The target is arsenate reductase (glutaredoxin) from Gammaproteobacteria.

Target sequence: MWTIYYNGDCSKSRAAREFLISNGIEFTTVNYLEGMLTADDIQALYTLIGGDLDAMVRTGEDEFKVIEGSWHSLSAPEKFIFIAENPRVLQRPIVSNGKKAVIARPTADLIAALID

Starting antibody Fv, numbered sequentially along each chain (H: heavy, L: light; target residues are unprefixed): VH: QVQLPESGPRLVKPSETLSLTCSVSGESISNDYFTWTWIRQHPGKGLEWIGNIDVDGDKDYSPSLKTRLTISIDTSKNQFYLRLNSATAADTAVYYCARFETGPGGPKPELGRFHVWGQGTTVTVSS VL: DIVMTQSPLSLPVTPGEPASISCRSSQSLEFSKGKTALDWYLQKPGQSPQLLIYLVSNRASGVPDRFSGSGSGTYFTLKISRVEAEDVGVYYCMQRLQIPLTFGQGTKVEIK

In silico complex, binder last:
Amino acid sequence: MWTIYYNGDCSKSRAAREFLISNGIEFTTVNYLEGMLTADDIQALYTLIGGDLDAMVRTGEDEFKVIEGSWHSLSAPEKFIFIAENPRVLQRPIVSNGKKAVIARPTADLIAALID
Amino acid sequence: QVQLPESGPRLVKPSETLSLTCSVSGESISNDYFTWTWIRQHPGKGLEWIGNIDVDGDKDYSPSLKTRLTISIDTSKNQFYLRLNSATAADTAVYYCARFETGPGGPKPELGRFHVWGQGTTVTVSS
Amino acid sequence: DIVMTQSPLSLPVTPGEPASISCRSSQSLEFSKGKTALDWYLQKPGQSPQLLIYLVSNRASGVPDRFSGSGSGTYFTLKISRVEAEDVGVYYCMQRLQIPLTFGQGTKVEIK
């Protein structure tokens, strides 16, 4: 089952959603700023992406700047908790086909990795 | 016809802030499918991507510049901006604004997008 | 960051002769089977860069068929089958697989 982790105030999220629609793919939408992603949800995304946690954070967000100096000394579970508690730091959009996930930046055509 | 003229001071003193404006003409900056980009070219060297911003203020910054860098957008003026704090001689370059097509994921997502570039403006950082 | 390395950095050519420029990436740029996030730009003297080739081998609109791109994985080549005077300038490969977008150092093609 396909899922998009979505922020409507992001042009790259809108482009990713349109990619899915134009390719006839049925998907569910997670509005992660409105929903409550748990640390377990973040860990699941980390696994689906292939284990690059630094790629999953937006280091320019004010919430991240608070912890920036100690980020690399945190354990992976501590990082999952931080992202779950500060959802604005989650990189977006994330698209999952249930087996793999990609971060569709800088362009939506990267989602093609999930189609093969 | 879309144009992206860059403007701002051509000479910046070391430690001061480098500030540039890109004025978008011939099209609204509020397009959902573009990101507005700064790229620079050092004397006798290649191109370096600086960062981008979209209509909603979503940004990506070059990691090497992010601690000094602010990119902002003003849709009411049809402009986007570059601010680079604590300028040094290494920031001397030709600065370009460019339009990057993030594009819809339509039937042909693999087709290339046309990048519209400004003409470039030279900024010299010197005492 | 993905490092892009071009060779040669300077390429003097005689009009009518072929030219070849190579580009290496520090990691594979393939994002899907048969799809690779590698583009080429040309900056003619006194001009802004312009898109030449996208996704390794596709010519942008208006680009002559004497330009061709090839390659896969981490190694890519731009070829000009017969160089013309208008082809002088600096050629850049660029990856768009991940942020930050990164360019090769550039290859300056000159008539000699």

Every structure and effect described here is predicted, and none rests on a binding measurement.

The H:p.Asp56Gln, L:p.Leu101Pro variant is predicted to engage the target far less strongly than the running best, here the starting design. H:Asp56 forms a salt bridge with Arg14 and L:Leu101 rests against Pro106. The variant cannot be placed reliably, so neither edit can be singled out.

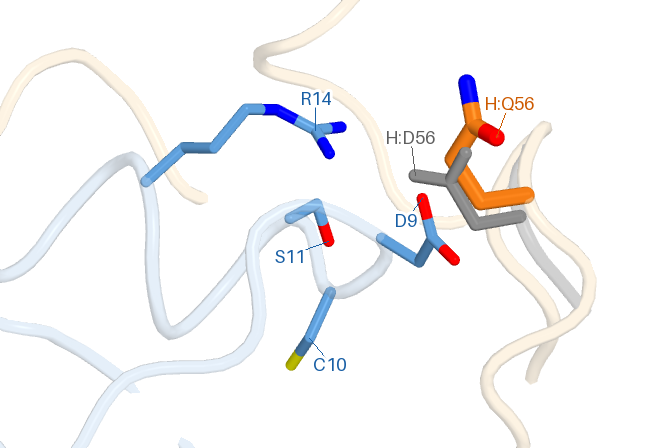
H:p.Asp56Gln near Asp9, Cys10, Ser11 and Arg14, with the old side chain gray, the new one orange and target residues blue. The close-ups each come from a single predicted structure, whose polar contacts are dashed; the discussion ignores those that don't recur across predictions.

With H:p.Asp60Trp and L:p.Phe31Tyr, the binder is expected to bind far less tightly. H:Asp60 pairs with Lys12 and Arg105, and L:Phe31 lies against Asp109 and Leu110. The new placement is uncertain, but trading a charge partner for a bulky ring is a plausible cost.

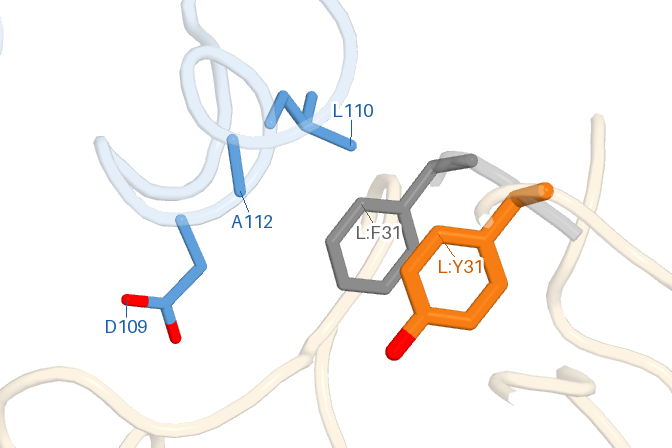
L:p.Phe31Tyr near Asp109, Leu110 and Ala112.

The modelled grip of the H:p.Tyr33Phe, H:p.Gly105Asn variant stays about the same, and the running best stands. H:Phe33 lacks the hydrogen bond to Glu18 but lies against it and Ala15, while H:Asn105 loses a backbone hydrogen bond to Ser22. New contacts elsewhere in CDR-H3 may compensate.

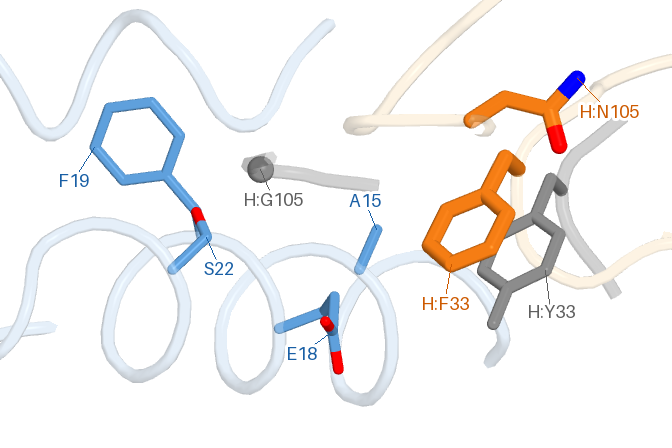
H:p.Tyr33Phe and H:p.Gly105Asn near Ala15, Glu18, Phe19 and Ser22.

Together, H:p.Thr35Ala, H:p.Pro107Ser, L:p.Lys35Tyr and L:p.Arg96Gly weaken the predicted interaction. The first three positions make little contact before or after. L:Arg96 in CDR-L3, however, hydrogen-bonds to Thr107 and pairs with Asp109, whereas glycine only grazes Pro106, making this the likeliest loss.

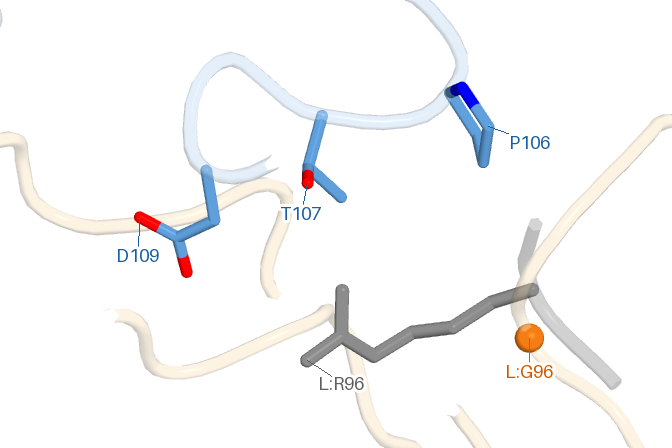
L:p.Arg96Gly near Pro106, Thr107 and Asp109.

L:p.Arg96Trp with L:p.Gln98Tyr leaves the binder about as sticky in the model, and is not adopted. Tryptophan gives up the polar bonds but lies against Thr107 and Leu110, suggesting that a broad nonpolar surface can substitute for them. L:Tyr98 loses only a marginal contact with Pro106.

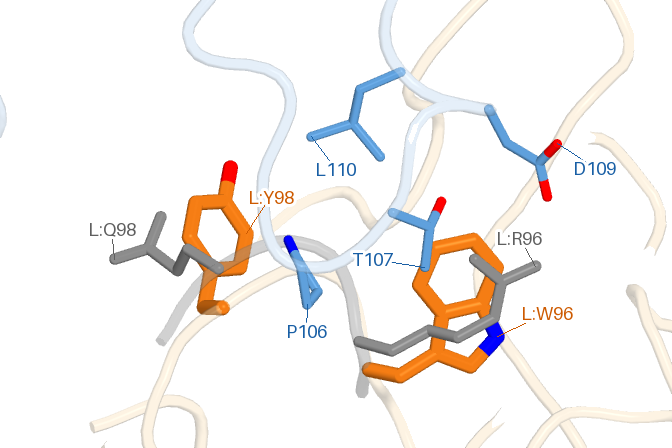
L:p.Arg96Trp and L:p.Gln98Tyr near Pro106, Thr107, Asp109 and Leu110.

The L:p.Arg96Val, L:p.Leu97Pro variant is computed to engage the target far less strongly than the running best. Valine only brushes Pro106, offering neither arginine's charge nor tryptophan's surface. Contacts at L:97 remain faint, though proline may distort the loop.

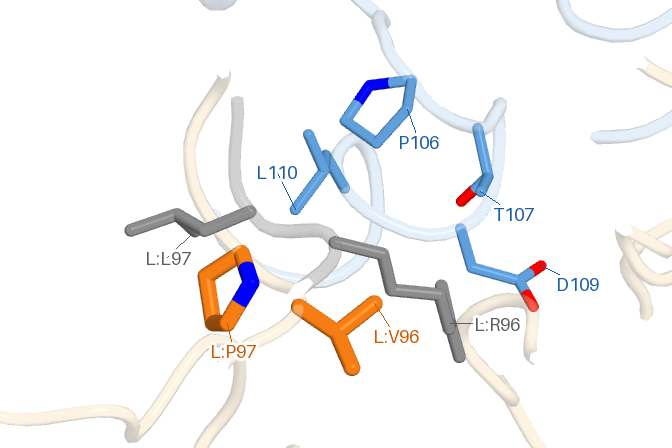
L:p.Arg96Val and L:p.Leu97Pro near Pro106, Thr107, Asp109 and Leu110.

With H:p.Tyr33Phe, H:p.Asp60Tyr, L:p.Ser32Pro and L:p.Arg96Pro, predicted binding is much looser. No dependable binding geometry emerges. The edits remove the charges at H:60 and L:96 and the hydroxyls that bond to Glu18 and the Ala112 backbone, and their effects cannot be separated.

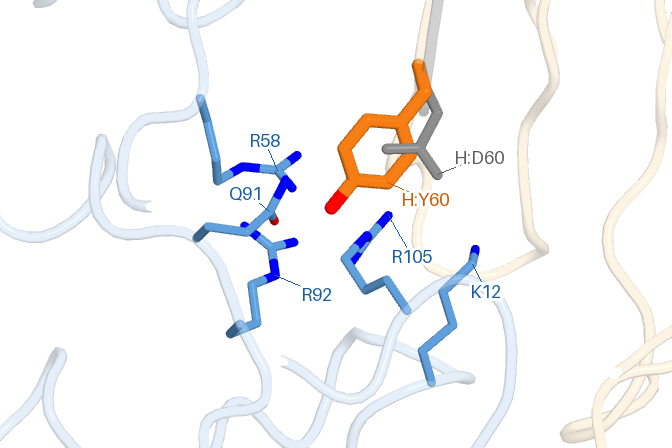
H:p.Asp60Tyr, laid onto the earlier design's pose, near Lys12, Arg58, Arg92 and Arg105.

The grip of the H:p.Asp54Gly, H:p.Gly105Ala, H:p.Arg113Glu, L:p.Ser32Gly variant is predicted to loosen. The glycines forfeit hydrogen bonds from H:Asp54 to Ser11 and from L:Ser32 to Ala112, which may explain the decline. The backbone bond at H:105 shifts from Ser22 to Asp109, and H:113 makes no lasting contact either way.

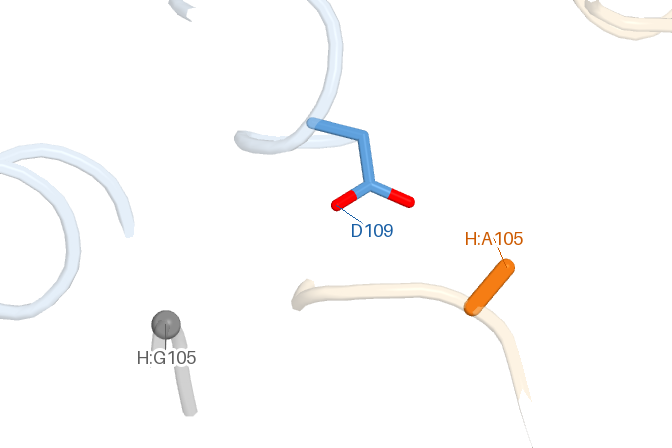
H:p.Gly105Ala near Asp109, with the old binder laid onto the new pose.

H:p.Thr35Asp and H:p.Pro104Ser together strengthen the modelled interaction, and this design becomes the running best. In CDR-H1, threonine only skims Ser11 and Lys12, whereas aspartate forms a salt bridge with Lys12. H:Asp54 also pairs with that lysine, while H:Asp60 lets go of it. H:Ser104 has less contact with Glu18 than proline did, so the added charge is the likelier benefit.

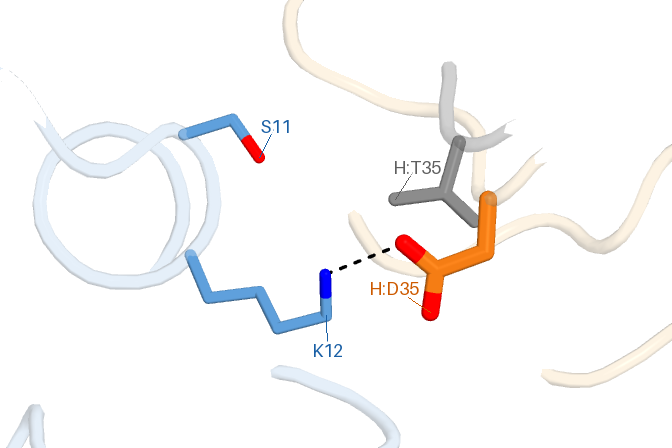
H:p.Thr35Asp near Ser11 and Lys12.

H:p.Leu111Pro with L:p.Arg96Gly renders the binder less sticky in the prediction. H:Leu111 covers Thr107, Ala108 and Asp109, a stretch that proline scarcely reaches. Glycine again removes the bonds to Thr107 and Asp109, so both edits thin the same patch.

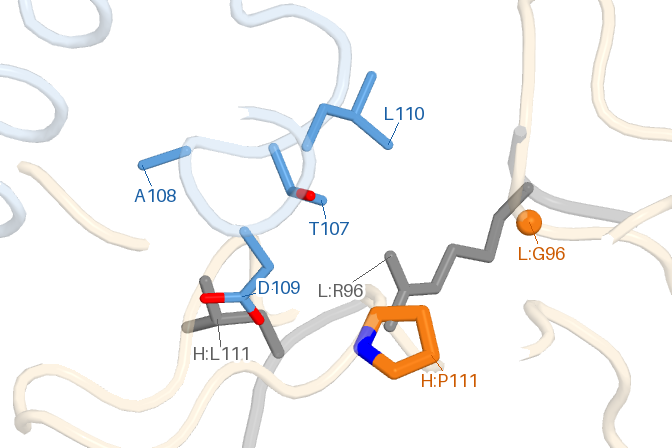
L:p.Arg96Gly and H:p.Leu111Pro near Thr107, Ala108, Asp109 and Leu110.

The H:p.Asp54Tyr, L:p.Lys33Tyr variant is expected to engage the target far less strongly than the running best. H:Tyr54 leans on Lys12 but loses the salt bridge to it and the hydrogen bond to Ser11, and neighbouring H:Asp56 releases Arg14. L:Tyr33 loses a backbone bond to Asp116. Ring contact seems a poor replacement for these polar links.

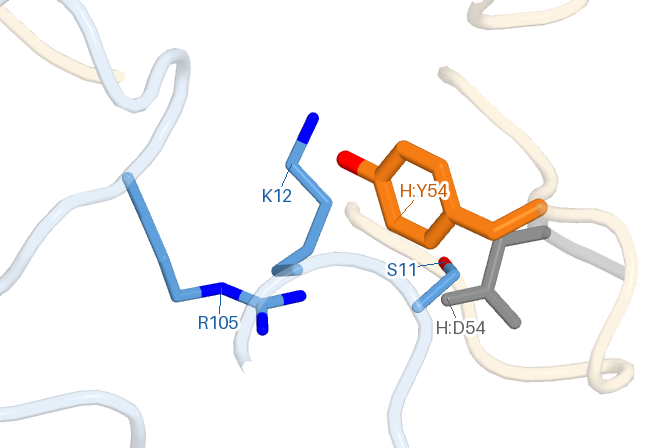
H:p.Asp54Tyr near Ser11, Lys12 and Arg105.

With H:p.Asp56Ser, H:p.Thr102Leu, H:p.Glu110Gly and L:p.Ser32Ala, the binder is predicted to bind more tightly, and all four edits carry forward. H:Ser56 gives up the Arg14 salt bridge but hydrogen-bonds to the Asp9 backbone, without placing a negative charge beside that aspartate. H:Leu102 loses a backbone bond to Ala108 but lies against Ser11 as well as Lys12. L:Ala32 trades hydrogen bonds for nonpolar contact with Ala112 and Ala113, while H:110 has no stable contact before or after. No edit can take sole credit.

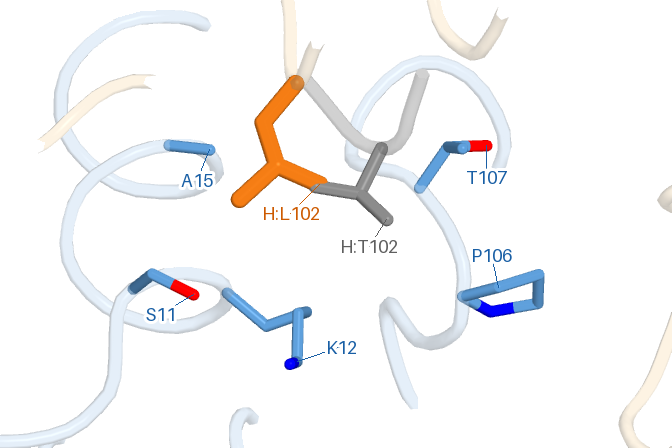
H:p.Thr102Leu near Ser11, Lys12, Ala15, Pro106 and Thr107.

The computed grip of the H:p.Ser56Asn, H:p.Asp58Tyr, L:p.Lys35Asn, L:p.Arg96Asn variant loosens. H:Asn56 preserves serine's contacts. H:Tyr58 rests against Asp9 and Arg92 in place of salt bridges to Lys12, Arg58, Arg92 and Arg105. L:Asn35 leaves Ala112, and L:Asn96 loses the bonds to Thr107 and Asp109, so several losses coincide.

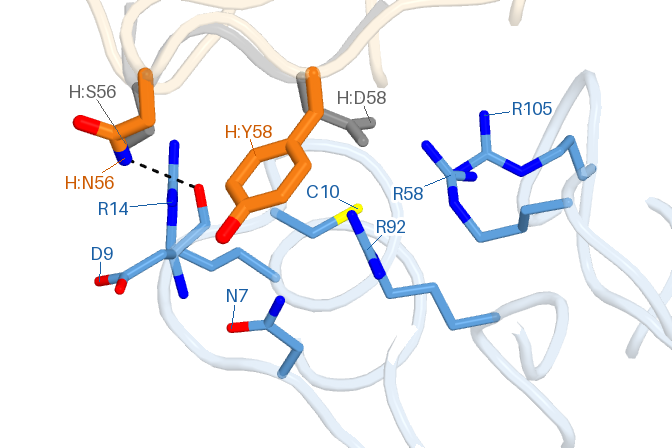
H:p.Asp58Tyr and H:p.Ser56Asn near Asp9, Cys10, Arg58, Arg92 and Arg105.

H:p.Ser56Lys and H:p.Asp60Trp greatly weaken the predicted interaction. Lysine stays against Asp9 but loses the backbone hydrogen bond. Tryptophan contacts Pro106 instead of pairing with Lys12 and Arg105. Every design with an aromatic residue at H:60 fares much worse, which suggests a need for aspartate there, although each carries other edits.

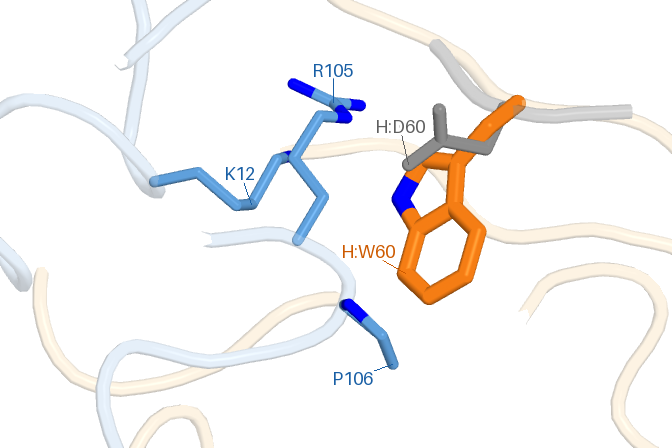
H:p.Asp60Trp near Lys12, Arg105 and Pro106.

H:p.Asp32His with H:p.Asp58Gly renders the modelled binder neither clearly more nor less sticky, and the running best is retained. Histidine touches Arg14 without a salt bridge, and glycine abandons the salt bridges to the basic cluster. H:Tyr33 gains contact with Arg14 and H:Ser104 a backbone bond to Glu18, but the contacts do not fully explain this tolerance.

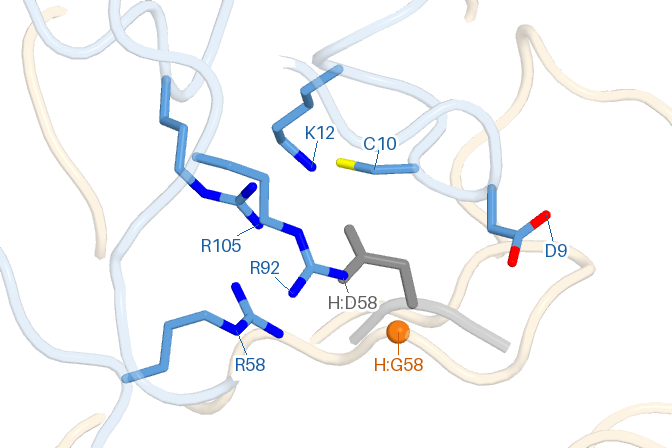
H:p.Asp58Gly near Cys10, Lys12, Arg58, Arg92 and Arg105.

The L:p.Lys35Tyr, L:p.Ile99Leu variant is predicted to engage the target more strongly than the running best, and replaces it. Leucine shifts the contact at L:99 from Arg105 to Pro106, a natural nonpolar partner, while L:Tyr35 loses contact with Ala112. L:Arg96 releases Thr107, but CDR-H3 gains backbone hydrogen bonds to Asn23 and Asp109, so the benefit may be partly indirect.

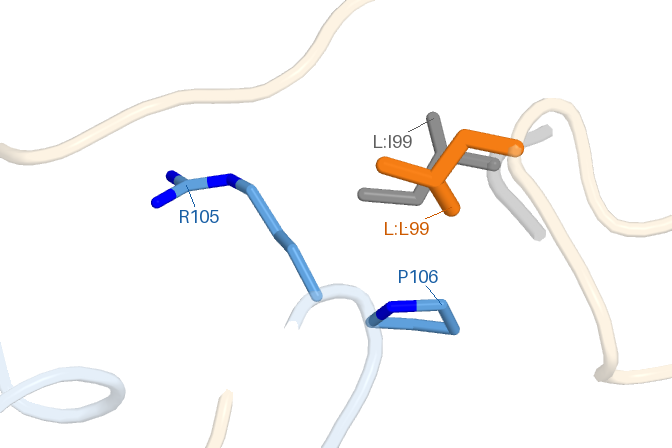
L:p.Ile99Leu near Arg105 and Pro106.

With H:p.Ser56Ala and L:p.Leu101Gln, the binder is expected to bind less tightly. Alanine still touches Asp9 but has no hydroxyl to bond with its backbone, and polar glutamine largely withdraws from Pro106. Either loss could account for the decline.

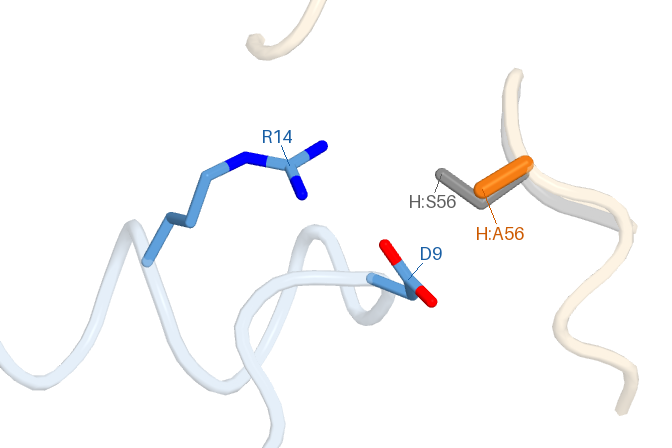
H:p.Ser56Ala near Asp9 and Arg14.

The best design overall carries H:p.Thr35Asp, H:p.Asp56Ser, H:p.Thr102Leu, H:p.Pro104Ser, H:p.Glu110Gly, L:p.Ser32Ala, L:p.Lys35Tyr and L:p.Ile99Leu. It is predicted to bind far better than the starting design, and its interface is modelled with confidence.

Final sequence: VH: QVQLPESGPRLVKPSETLSLTCSVSGESISNDYFDWTWIRQHPGKGLEWIGNIDVSGDKDYSPSLKTRLTISIDTSKNQFYLRLNSATAADTAVYYCARFELGSGGPKPGLGRFHVWGQGTTVTVSS VL: DIVMTQSPLSLPVTPGEPASISCRSSQSLEFAKGYTALDWYLQKPGQSPQLLIYLVSNRASGVPDRFSGSGSGTYFTLKISRVEAEDVGVYYCMQRLQLPLTFGQGTKVEIK

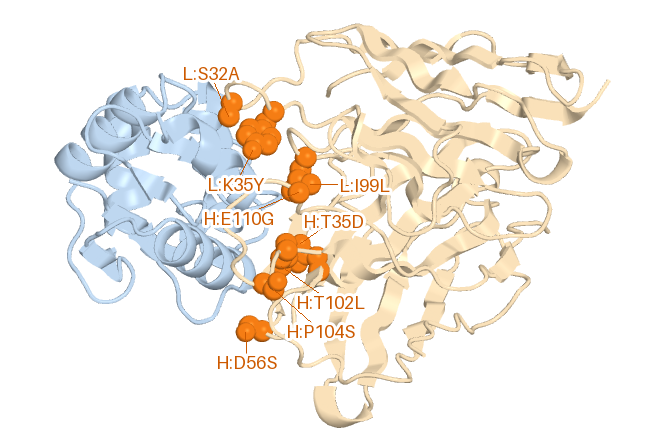
The final complex, with the target pale blue, the binder pale orange and side chains that differ from the start as orange spheres.

Against this target, the predictions favor aspartates facing Ser11 and the nearby basic residues: H:Asp35 for Lys12, H:Asp54 for Ser11 and H:Asp60 for Arg105. H:Asp32 and H:Asp58 also form salt bridges, but can be replaced together with little change. Beside Asp9, a small, neutral hydrogen-bond donor such as H:Ser56 appears to suit best.

The predictions also favor nonpolar contact, with H:Leu102 against Ser11 and Lys12, and with H:Phe100, H:Leu111, L:Phe31, L:Leu99 and L:Leu101 covering the stretch from Pro106 to Leu110. L:96 appears to need a large side chain, either arginine to pair with Asp109 or tryptophan to cover Thr107 and Leu110. Although the evidence comes from combined edits, the predictions argue against aromatic rings at H:54 or H:60, long side chains at H:56, smaller residues at L:96, and prolines at the CDR-L3 positions tested or at H:111.